# Designing a minibinder against a DUF1876 domain

The target was a DUF1876 domain-containing protein from Actinomycetes.

Target sequence: MEHTTTWTMNIVIDEHDGQTRAEALLRHGDGTTRTGTGLARRNPRDTDVPEIGDELAVARALADLSHQLLESTATDIEAVTHRPAHLAR

Starting binder sequence: MTREERREARELMRQAEELARELEERGKDELADEMWDFLESAYDEYDPEAMPALRKAIEELRERV

Modelled complex:
């Protein structure tokens, strides 16, 4: 029997006065959710390339999610082993 | 940064964004720009003063909304 678990992610980008906020909503296989947030400010002196602010904000939201997942993994390992766990990066 | 410190940082950054948008709504654009500058600096993982500075900025600018 093949065992596959699917997670989904929706990313919403909100641009406001040269600032970009990205929210990445991760839905786990069991239906629970986790949200990462990233902010980016566009320098007004730059040529208008809105995609750069979007990319930075999304990257920061994904980094936030990554850190949360690593923290959750370390917590789960500690619950099973009863010893401290550190997952760097 | 510890797990607790990261959780606190996320909460402070949420509060800072909320305050910056409130300052913008009230037409206090210079103060809003200050808050956004502190927010952007908070993404610098190598600056141990970024989060204390952000906390202080939130406290001071909230009084000027």
């Amino acid at each position: 029997m093949e065992h596959t678990t699917t997670w989904t992610m929706n990313i919403v980008i909100d641009e406001h006065d040269g600032q970009t906020r990205a929210e990445a909503l991760l839905r786990h296989g069991d239906g629970t959710t986790r949200t990462g947030t990233g902010l980016a400010r566009r320098n007004p002196r730059d040529t208008d390339v809105p995609e750069i602010g979007d990319e930075l904000a999304v990257a920061r939201a994904l980094a936030d999610l990554s850190h949360q997942l690593l923290e959750s993994t370390a917590t789960d390992i500690e619950a099973v082993t009863h010893r401290p766990a550190h997952l760097a990066r | 940064m510890t797990r607790e410190e990261r959780r606190e940082a996320r909460e402070l950054m949420r509060q800072a964004e909320e305050l910056a948008r409130e300052l913008e709504e009230r037409g206090k654009d210079e103060l809003a720009d200050e808050m956004w500058d502190f927010l952007e600096s908070a993404y610098d993982e190598y600056d141990p003063e970024a989060m204390p500075a952000l906390r202080k900025a939130i406290e001071e600018l909230r009084e000027r909304v």

All structures and binding outcomes here were computed, not measured in a laboratory.

## 1. E40Q and E45R

The binder's Glu40, in helix 2, formed a salt bridge with target Arg60, while Glu45, in a loop, grazed target His67. With E40Q and E45R, the predicted interaction was undermined. No reliable pose emerged, perhaps because the mutations removed negative charge near an arginine-rich surface.

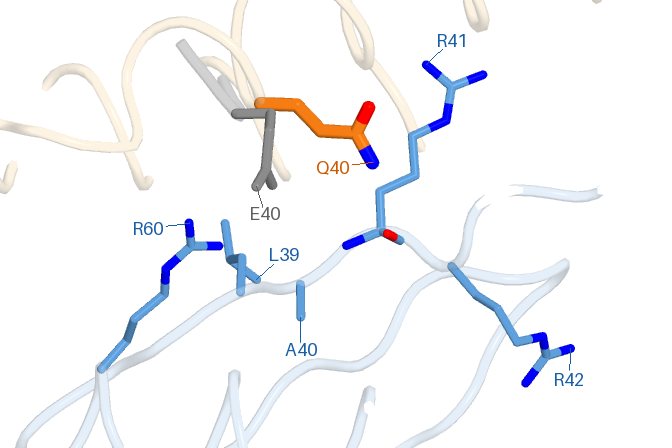
E40Q overlaid on the earlier pose near target Arg41 and Arg60, with the old side chain gray, the new one orange and target residues blue. These views use one predicted model apiece and draw its polar contacts as dashes; the text counts only contacts that most of the models share.

## 2. R3A, Y43Q and A53K

Arg3, in helix 1, lay against target Glu71 and Ala74 and paired with Glu78. Tyr43, in helix 2, contacted target Leu39 and Arg60, while Ala53, in helix 3, had no steady contact. The variant was probably a better binder, and all three mutations entered the baseline.

Gln43 kept tyrosine's hydrogen bond to the target's Leu39 backbone, and Lys53 stayed uninvolved. Ala3 made only light contact, but binder Met1 gained a backbone hydrogen bond with target Leu87, and Thr2 settled against His86. The smaller residue may have let the N-terminus approach this target loop.

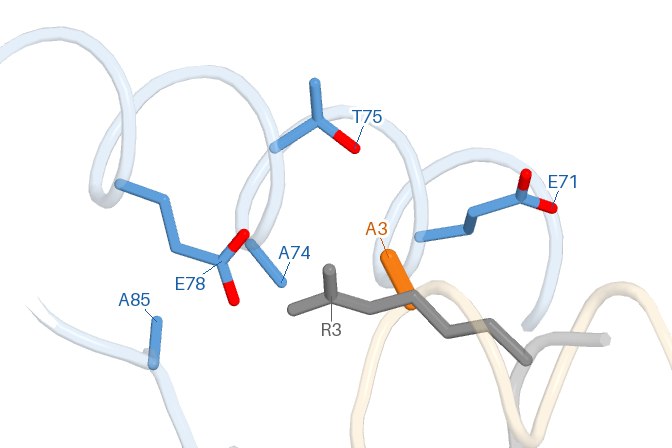
R3A beside target Glu71, Ala74, Thr75 and Glu78.

## 3. R6F, E40D and A42L

Arg6, in helix 1, hydrogen-bonded to target His67 and the Arg89 backbone and rested on Leu70 and Glu71. Glu40 bridged target Arg41 and Arg60, while nearby Ala42 had no steady contact. The prediction for this variant was an impairment.

Phe6 exchanged hydrogen bonds for packing, and Leu42 stayed uninvolved. Asp40 kept both salt bridges but lost its packing on Arg60 and its hydrogen bond to the Arg41 backbone, possibly because it was too short.

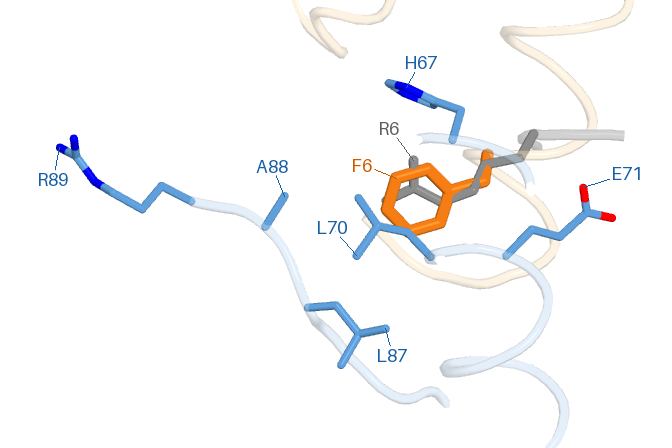
R6F among target His67, Leu70, Glu71 and Leu87.

## 4. T2N, R6S and D33P

Thr2 touched target His86, Arg6 reached His67 and Leu70, and Asp33, in helix 2, paired with target Arg41. Relative to the baseline, the variant was predicted to bind more weakly.

Asn2 lost contact, Ser6 reached only Glu71, and Pro33 replaced the salt bridge with a backbone hydrogen bond. Serine was probably too small to cover the patch around Leu70, and proline may have strained the helix.

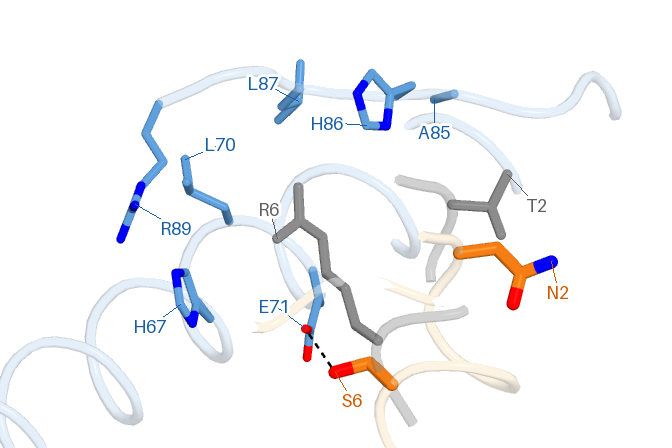
R6S and T2N near target His67, Leu70, Glu71 and His86.

## 5. M1Y, R7K and E17I

Met1 bonded backbone to backbone with target Leu87. In helix 1, Arg7 paired with target Glu71, and Glu17 with target Arg21. These mutations severely undermined the modelled interaction. No pose was dependable, leaving the cause unclear, although isoleucine could not have supplied Glu17's charge.

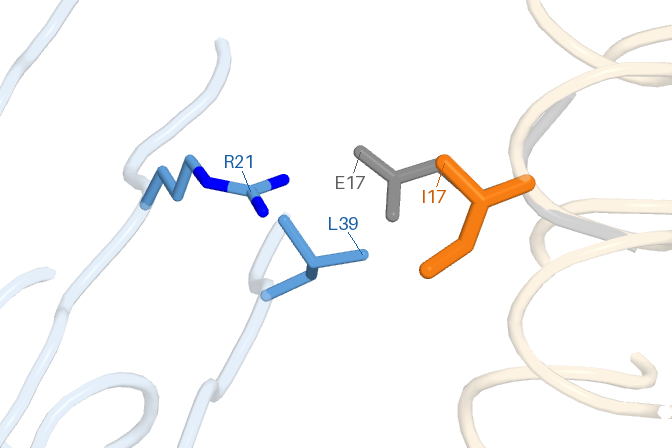
E17I overlaid on the earlier pose beside target Arg21 and Leu39.

## 6. D37N and D44E

These helix 2 aspartates formed salt bridges, Asp37 with target Arg41 and Asp44 with Arg60. The variant was probably a worse binder.

Glu44 kept its bridge, but Asn37 lost steady contact, and Gln43 lost its hydrogen bond to the target backbone. Removing charge at 37 may have loosened the helix, though the longer Glu44 could also have contributed.

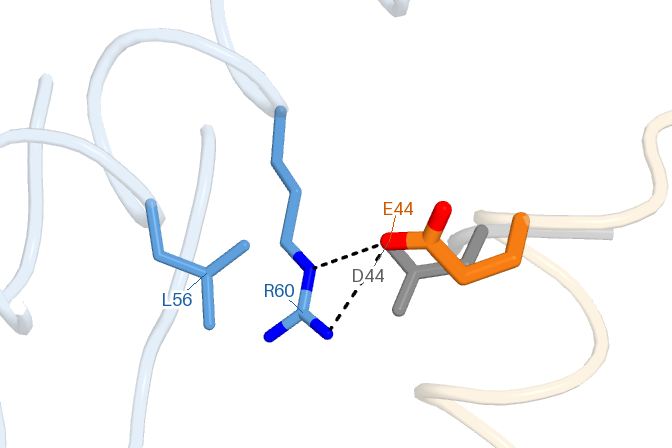
D44E beside target Leu56 and Arg60.

## 7. M1D, E24Y and D33N

Met1 held target Leu87, Glu24 in helix 1 hydrogen-bonded to target Gln19, and Asp33 paired with Arg41. The predicted effect was about neutral, and the baseline stood.

The pose shifted, with Asp1 detached and Tyr24 only brushing the target. Asn33 hydrogen-bonded to Arg41, suggesting that a neutral polar group could serve here.

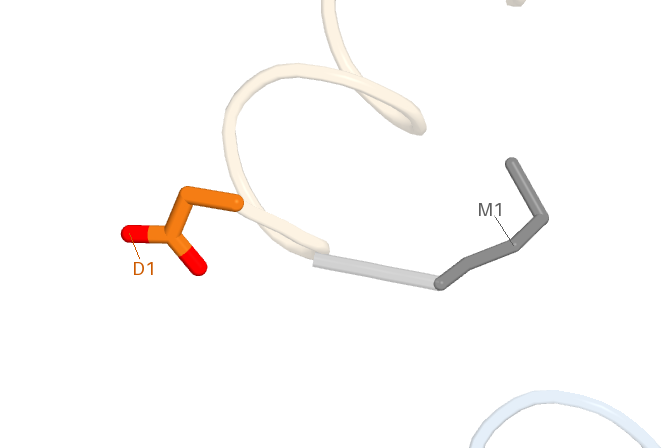
M1D, with the old binder overlaid on the new pose and no target residue near enough to draw.

## 8. A3L, R21E and D44E

Ala3 lightly touched target Glu71, Ala74 and Thr75. Binder Arg21, in helix 1, hydrogen-bonded to target Gln19 near the target's own Arg21, and Asp44 paired with Arg60. Against the baseline, the variant was a much weaker binder in the prediction.

It had no reliable pose, although Glu21 might have been expected to relieve charge repulsion. Leucine may have crowded the target helix, but no contacts were available to confirm this.

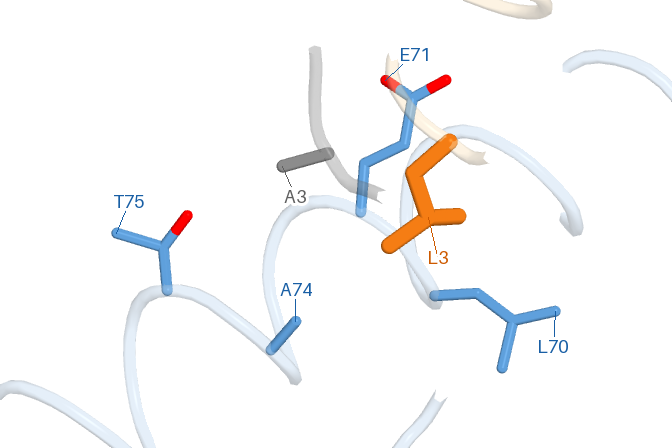
A3L near target Leu70, Glu71, Ala74 and Thr75.

## 9. D33L and Q43L

Asp33 paired with target Arg41, while Gln43 hydrogen-bonded to the target's Leu39 backbone and lay against Arg60. With leucine at both positions, the computed interaction was badly undermined. No credible pose remained, plausibly because leucine side chains can form neither salt bridges nor hydrogen bonds.

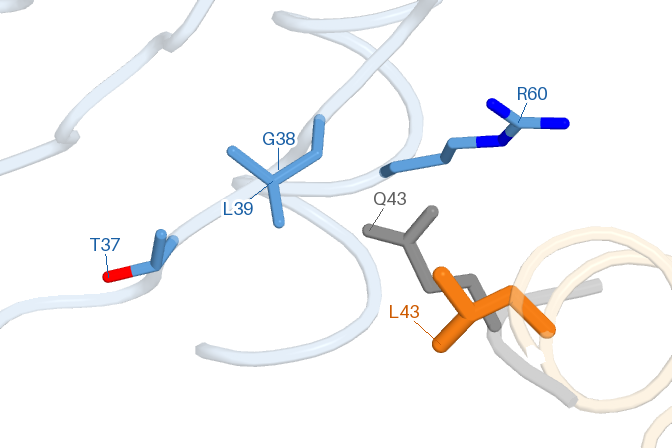
Q43L overlaid on the earlier pose near target Leu39 and Arg60.

## 10. R6L, D37W and E40Y

Arg6 contacted the target helix around Leu70, Asp37 paired with Arg41, and Glu40 with both Arg41 and Arg60. This variant was probably a far worse binder. It could not be placed with confidence, perhaps because bulky aromatics had replaced the acids facing the target's arginines.

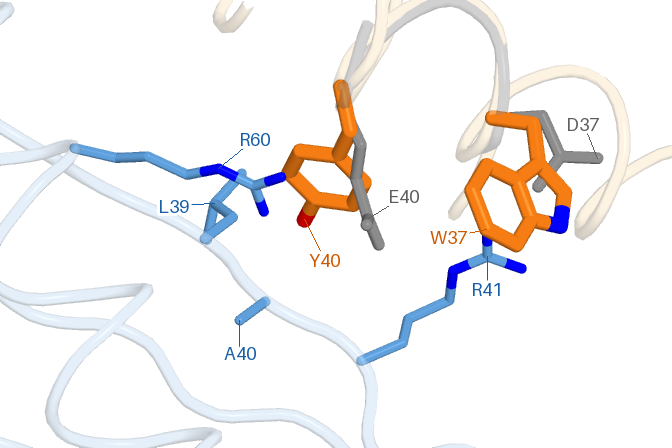
E40Y and D37W overlaid on the earlier pose near target Arg41 and Arg60.

## 11. T2D, R7K and R10Y

Thr2 touched target His86, while Arg7 and Arg10, in helix 1, both paired with Glu71. The prediction was essentially a wash, so the baseline was kept.

In a shifted pose, Asp2 and Lys7 lost steady contact, but Tyr10 hydrogen-bonded to target Asp64 and Gln68. These gains may have offset the losses.

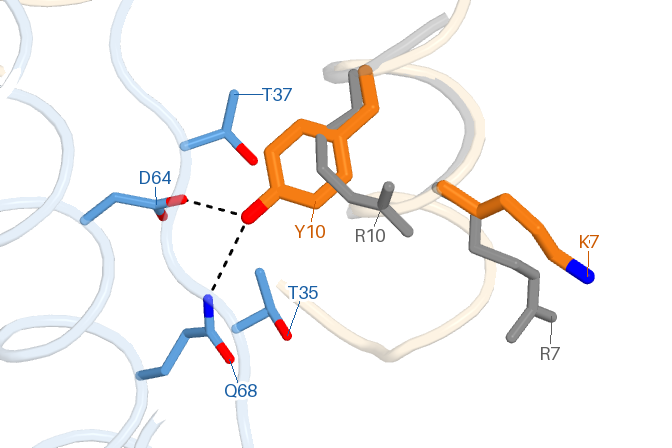
R10Y and R7K near target Asp64 and Gln68, with the old binder overlaid on the new pose.

## 12. R6F and R21Y

Arg6 hydrogen-bonded to target His67 and the Arg89 backbone, and binder Arg21 to target Gln19. The variant was predicted to bind about as well as the baseline and was not adopted.

Phe6 lay against His67, Leu70 and Glu71, and Tyr21 kept the bond to Gln19. Aromatic packing apparently could stand in for Arg6's hydrogen bonds.

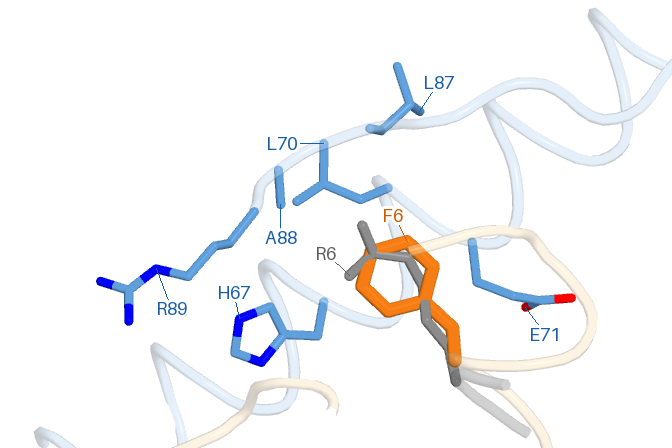
R6F beside target His67, Leu70 and Glu71.

## 13. R6F and L39F

Arg6 made the same contacts as before, while binder Leu39, in helix 2, only skimmed the target's Leu39 on a strand. With these mutations, the predicted interaction was greatly reinforced, and both joined the baseline.

Phe39 now packed against target Leu39, and Phe6 against Leu70 and Glu71. Ala3 gained contact with Ala74 and a backbone hydrogen bond to Glu78. Because R6F had brought no gain in variants 3 and 12, the larger hydrophobic ring at 39 was the likelier cause, though the two may have cooperated.

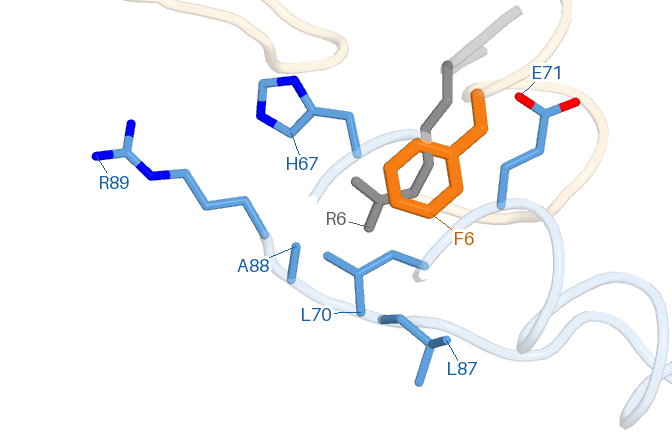
R6F near target Leu70 and Glu71.

## 14. M35A and E40D

Met35, in helix 2, had no steady target contact, while Glu40 lay against Arg41 and bridged it and Arg60. The variant was probably a much worse binder.

Asp40 again kept its bridges but lost packing, which hardly explained so large a drop. Ala35 also made no contact, but may have weakened the binder's own core.

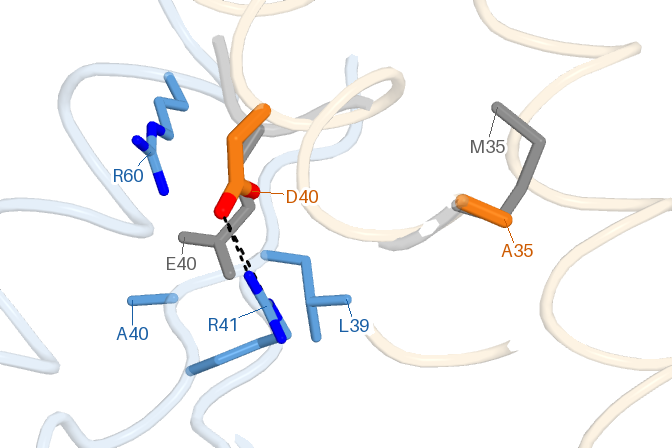
E40D and M35A, with target Arg41 and Arg60.

## 15. A3E, R7E and W36L

Ala3 sat against target Ala74 and Thr75, Arg7 against Glu71, and Trp36, in helix 2, against target Leu39 and Arg41. A large impairment was predicted.

The pose shifted and the N-terminus left the target loop. Glu3 lay near the like charges of Glu71 and Glu78, Glu7 lost contact, and Leu36 no longer reached target Leu39. Repulsion and lost packing probably both mattered.

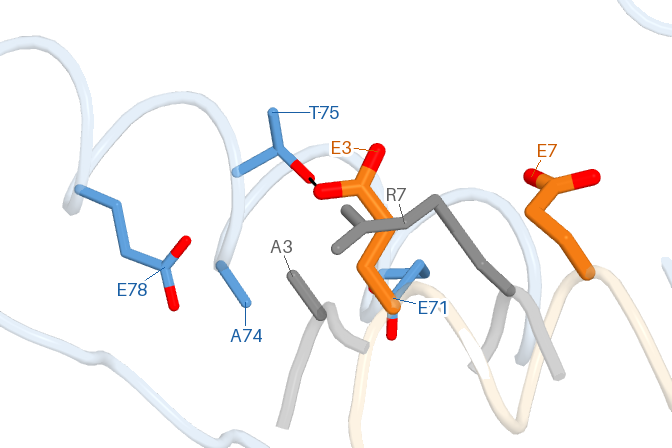
A3E and R7E near target Glu71 and Glu78.

## 16. A3N, D37P and F39L

Ala3 nestled against the target helix, Asp37 paired with Arg41, and Phe39 covered target Leu39. Compared with the baseline, the variant was expected to bind far more weakly.

Asn3 hydrogen-bonded to Thr75 and the Glu71 backbone, but the pose moved and Met1 released Leu87. Pro37 and binder Leu39 scarcely reached the target. The result fitted a preference for small size at 3, charge at 37 and a ring at 39, without separating them.

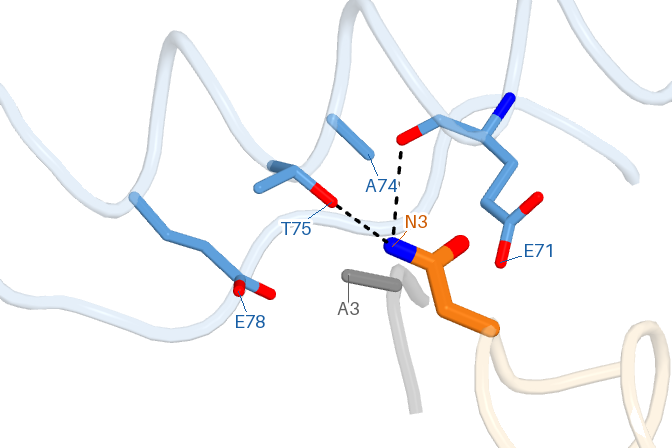
A3N beside target Glu71, Ala74, Thr75 and Glu78.

## The final design

The best design was variant 13, carrying R3A, R6F, L39F, Y43Q and A53K. Its modelled interface was confident, and it was predicted to bind far better than the starting design.

Final sequence: MTAEEFREARELMRQAEELARELEERGKDELADEMWDFFESAQDEYDPEAMPKLRKAIEELRERV

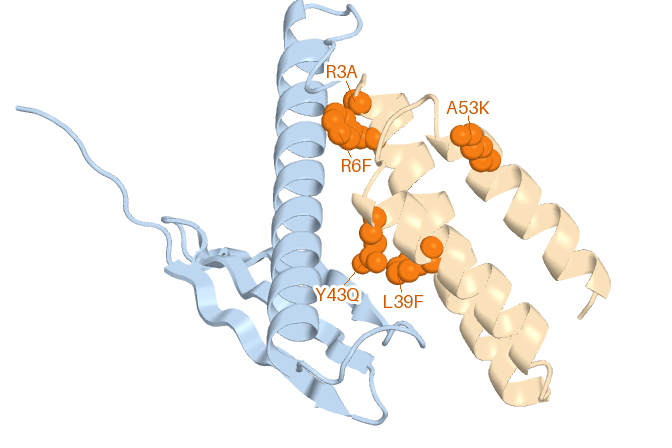
The final complex, with the target pale blue, the binder pale orange and the mutated side chains as orange spheres.

## What the target wants

Because mutations came in groups, preferences at single positions remained inferences. On helix 1, the predictions favored a small Ala3 against target Ala74 and Thr75, with the N-terminus lying along the His86 and Leu87 loop. Position 6 suited a large side chain, phenylalanine or arginine, over Leu70. Arg7 and Arg10 faced Glu71, although lysine and tyrosine were tolerated there together.

On helix 2, the predictions favored aromatic Trp36 and Phe39 over target Leu39, and a hydrogen-bonding side chain such as Gln43 toward its backbone. Asp37, Glu40 and Asp44 matched target Arg41 and Arg60, while position 33 accepted aspartate or asparagine.

The predictions disfavored neutralizing positions 37 and 40, shortening Glu40, or placing proline in helix 2. They also argued against enlarging Ala3 or bringing acidic side chains up to target Glu71 and Glu78.